Interviewer: The target is a bacterial general stress protein with an FMN-binding split barrel domain.

Target sequence: MSPEELKKTILGFAASYAYSNLITIDSQGFPKSRMMENVALEEDLVFYFATFAASDKVAEIKAQPRVNVFLYRPDDHSSISVTGTADIVMDDDVRRAKWKEQWSGFWKQGYTDPGFALIRITPKKIMYLDYAAHQKEVLEL

Starting minibinder: SKEELLREIYKLIFKYMNASEEEKASLMNMLRDMPEDKVKRFLKIMKEVLAEEGYVSLDEVLKRMAQ

All structures and binding outcomes here are predictions, with no experimental measurements behind them.

What does M30F do in the binder's second helix?

Designer: Predicted affinity is far lower. Met30 nestles against the target's Phe52, Phe106 and Trp107, and phenylalanine reaches the same residues. Elsewhere, binder Pro35 meets target Phe52, while binder Leu62 leaves target Gly105. A rigid ring may fit this aromatic cluster less well than flexible methionine.

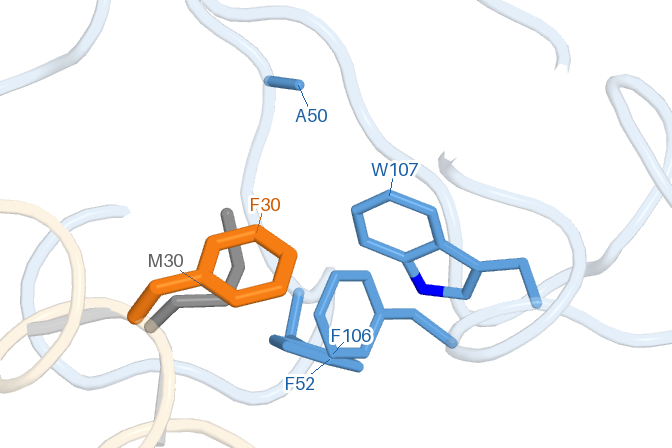
M30F, with the old side chain gray, the new one orange, and target Ala50, Phe52, Phe106 and Trp107 blue. These views use one predicted model apiece and draw its polar contacts as dashes; the text goes by what most predictions agree on, which may be fewer bonds.

Interviewer: What about E23D, in the same helix?

Designer: It ranks far lower than the starting design. Glu23 rests against target Tyr19, and aspartate keeps the charge with less reach. The variant cannot be placed reliably on the target, so the cause is uncertain.

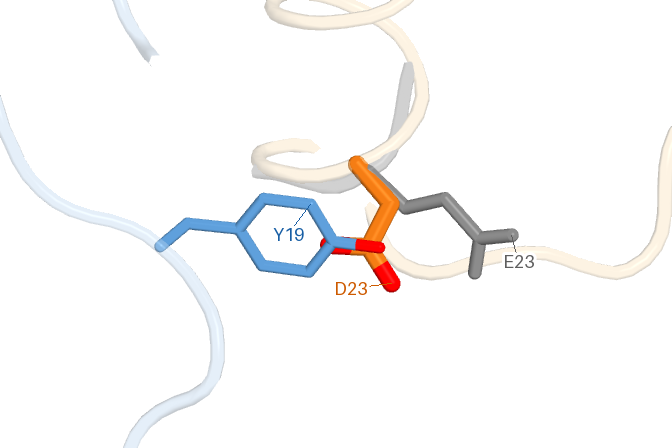
E23D laid onto the earlier design's pose, beside target Tyr19.

Interviewer: And A25L, also in the second helix?

Designer: The modelled interaction gets stronger, making this the current lead. Both side chains touch target Met35, but leucine probably covers that hydrophobic residue better. Binder Glu22 gains packing and a hydrogen bond with target Tyr17. Binder Ser26 gains contact with target Met36 and loses its hydrogen bond to the backbone of target Glu37.

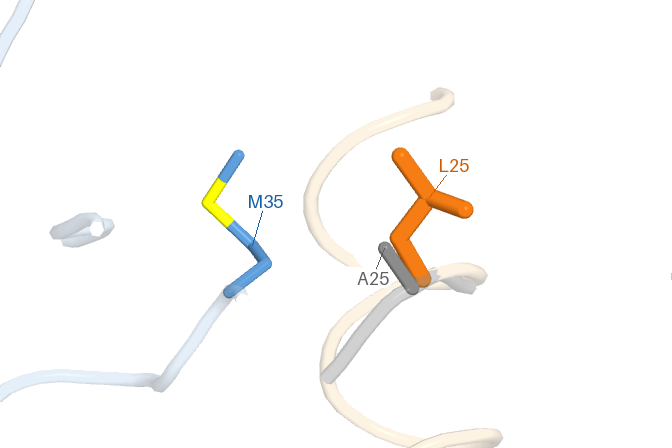
A25L beside target Met35.

Interviewer: With Leu25 in place, how does S26P fare?

Designer: Predicted affinity is much lower. Ser26 lies against target Tyr19, Met35 and Met36. Proline loses Met35, and binder Glu22 loses its hold on target Tyr17. Proline cannot donate a backbone hydrogen bond, so it may distort the second helix.

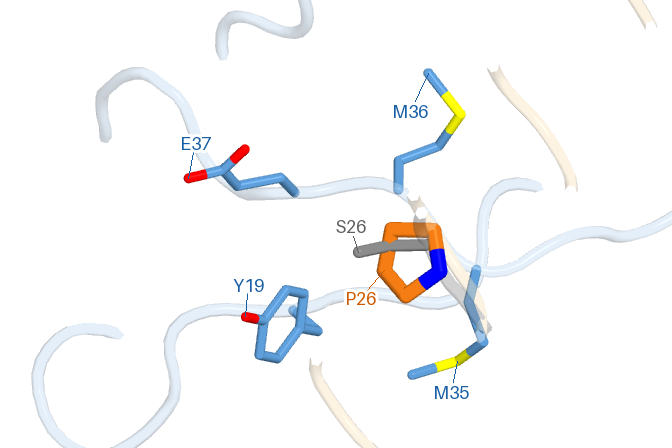
S26P with target Tyr19, Met35, Met36 and Glu37.

Interviewer: What happens with N29D, a turn further along?

Designer: It ranks higher and joins Leu25 in the current lead. Asn29 touches target Arg34 and hydrogen-bonds to the backbone of target Met35. Aspartate keeps the Arg34 contact and trades that bond for a salt bridge to target Lys57, suggesting that negative charge suits this basic patch. The backbone of binder Gln67 also gains a hydrogen bond to target Lys108.

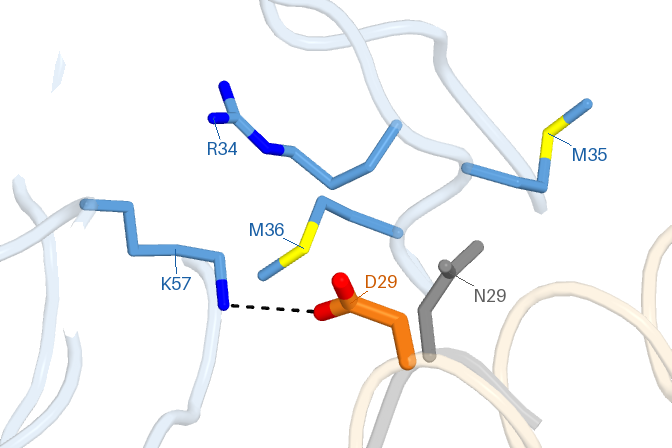
N29D with target Arg34, Met35, Met36 and Lys57.

Interviewer: What does Q67R do at the binder's C-terminus?

Designer: Predicted affinity is about the same, so Gln67 stays. Both residues hydrogen-bond to target Lys108 through their own backbone, which probably makes the side chain unimportant.

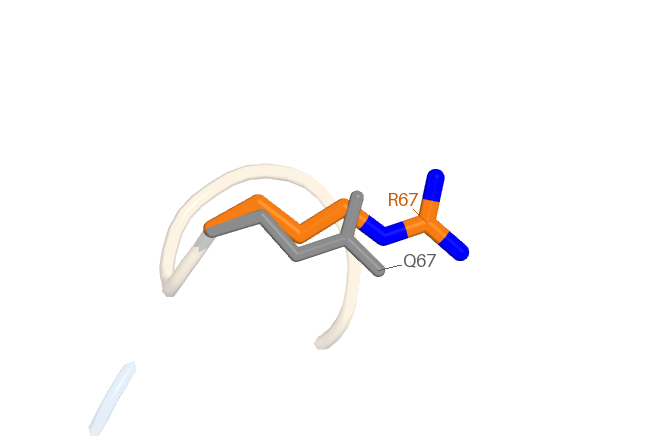
Q67R, with no target residue close enough to draw.

Interviewer: And the opposite charge, Q67E?

Designer: It ranks about level with the current lead and is not kept. Glutamate loses the backbone hydrogen bond and only grazes target Lys108, so that bond seems to contribute little.

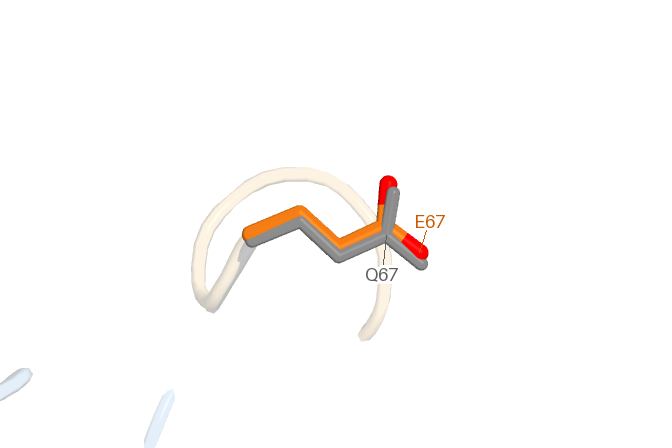
Q67E, with no target residue within drawing range.

Interviewer: How about A66H, in the fourth helix?

Designer: The modelled interaction gets weaker. Ala66 sits against target Ser104. Histidine keeps that contact, hydrogen-bonds to the serine's backbone and reaches target Lys108, while binder Gln67 loses its bond to that lysine. Since that bond seems dispensable, the cost may lie in accommodating the ring.

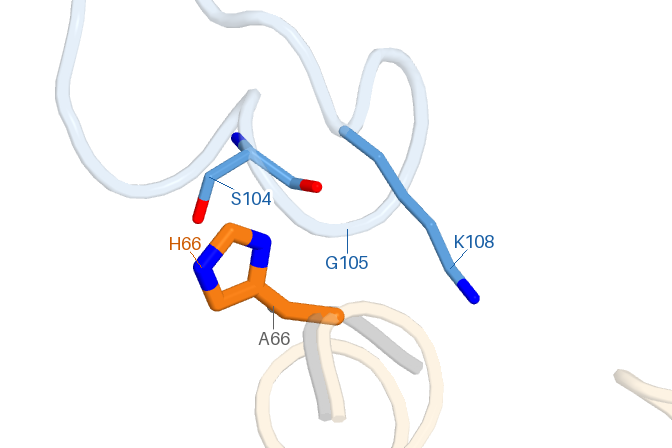
A66H with target Ser104, Gly105 and Lys108.

Interviewer: Back in the second helix, what comes of L25F?

Designer: Predicted affinity is essentially unchanged, and leucine stays. Leucine lies against target Met35, whereas phenylalanine only brushes it. The contacts don't explain why this looser fit costs nothing.

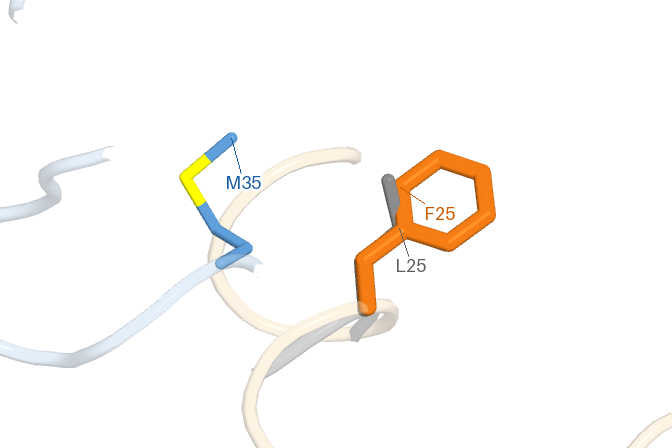
L25F beside target Met35.

Interviewer: And D33Y, at that helix's end?

Designer: That variant ranks far lower. Asp33 touches target Phe52 and Ser55 and forms a salt bridge with target Lys57. With tyrosine, no dependable bound arrangement emerges. Lost charge or added bulk could be responsible.

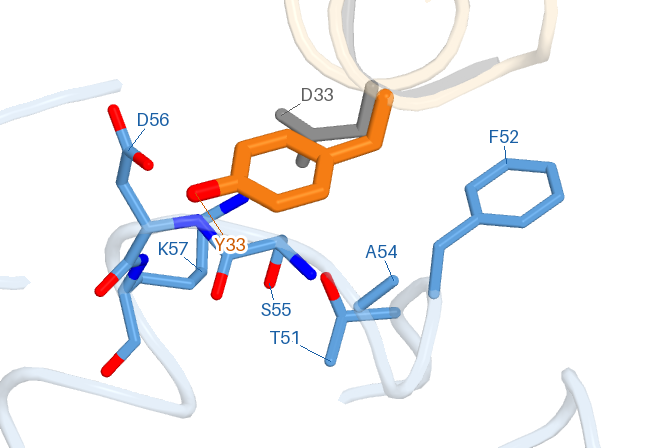
D33Y laid onto the earlier design's pose, near target Phe52, Ser55 and Lys57.

Interviewer: What does E23D do now that Leu25 and Asp29 are present?

Designer: Predicted affinity is lower than the current lead's. Aspartate swaps glutamate's packing against target Tyr19 for a hydrogen bond and sits near target Glu37, where the like charges may repel. Binder Ser26 loses target Tyr19 and Met35, and binder Leu62 loses target Gln102, although binder Pro35 gains target Phe52.

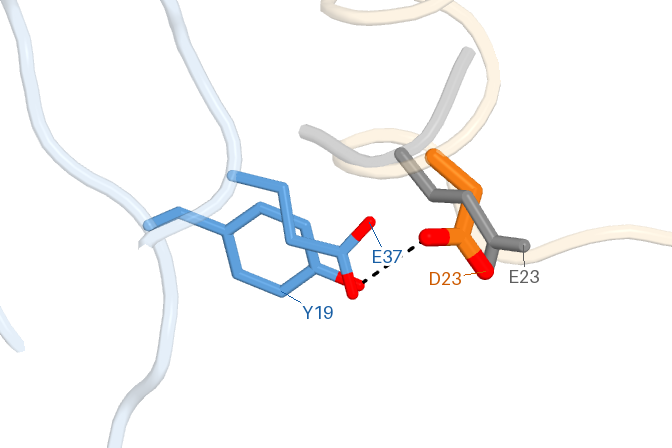
E23D with target Tyr19 and Glu37.

Interviewer: How does the replacement D29E compare?

Designer: The modelled interaction holds steady, so Asp29 remains. Glutamate preserves the contact with target Arg34 and the salt bridge to target Lys57, and also leans against that lysine. Charge appears to matter more than length here.

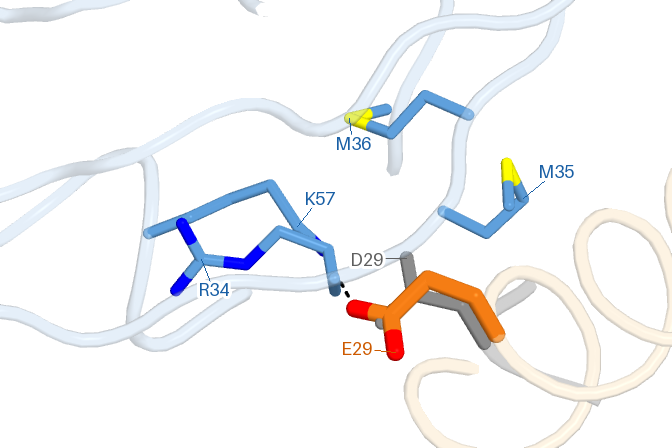
D29E with target Arg34, Met35, Met36 and Lys57.

Interviewer: What about K38Q, in the third helix?

Designer: Predicted affinity is higher, and the current lead now carries Gln38 too. Lysine hardly reaches target Phe106, whereas glutamine hydrogen-bonds to its backbone, a plausible source of the gain. Binder Pro35 also picks up target Phe52, while binder Leu62 lets go of target Gln102.

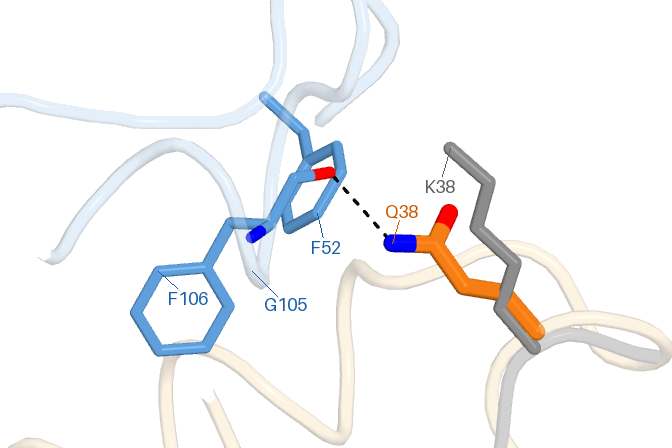
K38Q with target Phe52, Gly105 and Phe106.

Interviewer: How does M30F fare in this background?

Designer: The modelled interaction gets much weaker again. The ring retains methionine's target partners, Phe52, Phe106 and Trp107, but packing is lost between binder Glu22 and target Tyr17, and between binder Leu27 and target Phe106. The ring may be nudging the helix out of position.

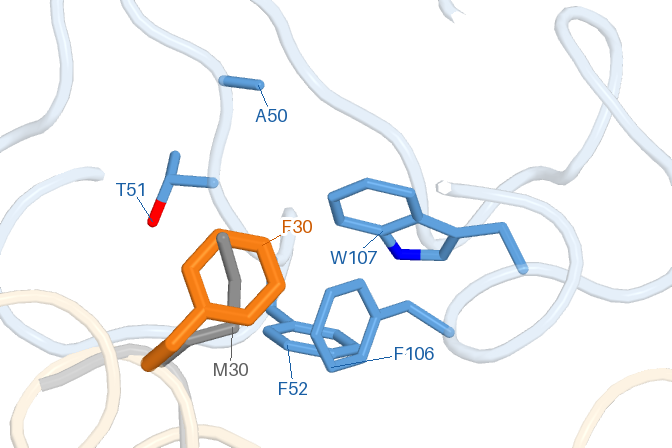
M30F with target Ala50, Thr51, Phe52, Phe106 and Trp107.

Interviewer: And D33N?

Designer: It ranks far lower, with no reliable placement on the target. Asparagine is nearly aspartate's size but cannot form the salt bridge to target Lys57. Taken with the tyrosine variant, this points to charge as the requirement.

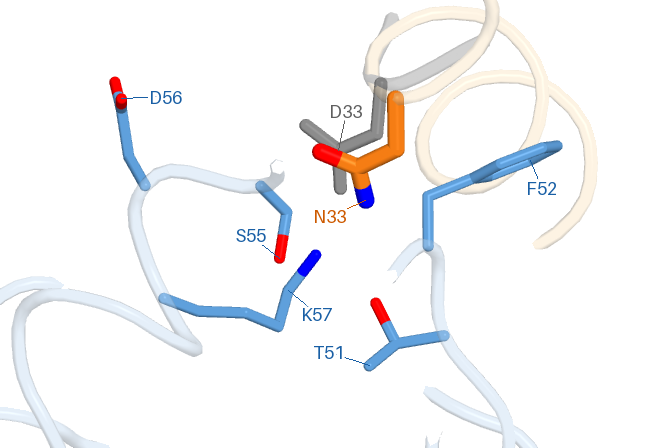
D33N laid onto the earlier design's pose, near target Phe52, Ser55 and Lys57.

Interviewer: What does L62F do in the fourth helix?

Designer: Predicted affinity is lower. Leucine touches target Gly105 and Phe106, while phenylalanine keeps only Phe106. The branched side chain probably follows this surface better than a flat ring.

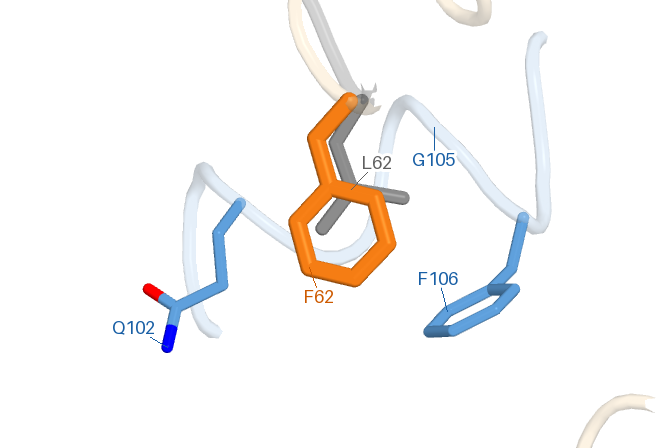
L62F with target Gln102, Gly105 and Phe106.

Interviewer: And E22D, in the second helix?

Designer: It ranks about the same, and Glu22 stays. Aspartate keeps the hydrogen bond to target Tyr17 and the contacts with target Tyr19 and Met35. It loses the packing against Tyr17, which appears dispensable.

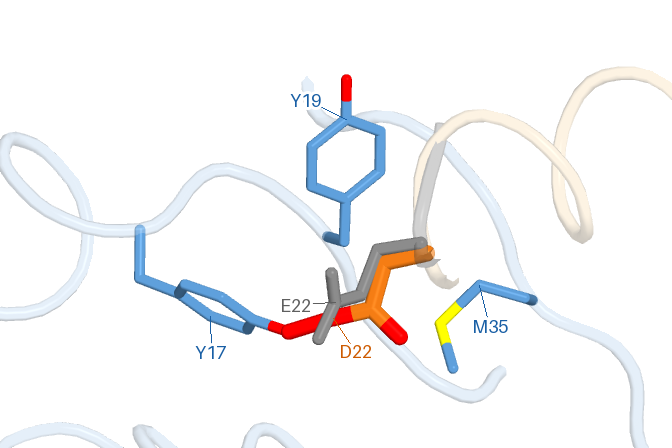
E22D with target Tyr17, Tyr19 and Met35.

Interviewer: Which design ranks highest overall?

Designer: The one carrying A25L, N29D and K38Q. Its predicted affinity is far higher than the starting design's, and its interface is modelled with confidence.

Final sequence: SKEELLREIYKLIFKYMNASEEEKLSLMDMLRDMPEDQVKRFLKIMKEVLAEEGYVSLDEVLKRMAQ

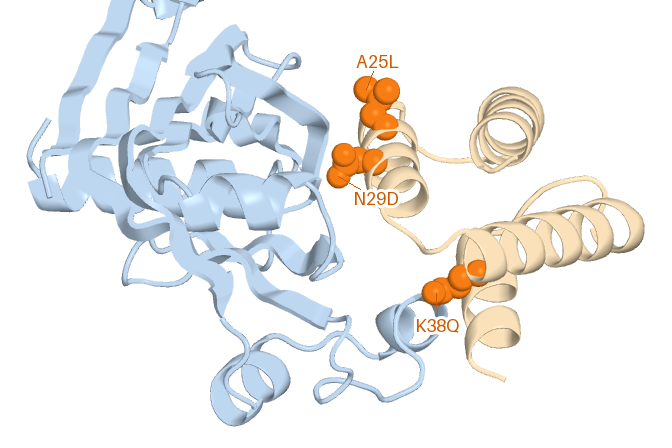
The final complex, with the target pale blue, the binder pale orange, and the side chains from A25L, N29D and K38Q as orange spheres.

Interviewer: What does this target want from a binder?

Designer: The predictions favor an interface carried mainly by the binder's second helix. At binder position 30, they prefer flexible methionine against the target's aromatic Phe52, Phe106 and Trp107. Target Lys57 is best met by acidic binder residues, with aspartate at 33 and either aspartate or glutamate at 29.

Over target Met35, binder position 25 does better with a hydrophobic side chain larger than alanine. Beside target Tyr17 and Tyr19, either acid serves at binder position 22, but 23 prefers glutamate. Along the target's stretch from Ser104 to Phe106, the favored binder residues are glutamine at 38 for a hydrogen bond to the backbone, leucine at 62 and a small alanine at 66. Binder position 67 tolerates either charge.

In the binder, the predictions argue against phenylalanine at 30 or 62, histidine at 66, proline at 26, a shorter acid at 23 and loss of the charge at 33.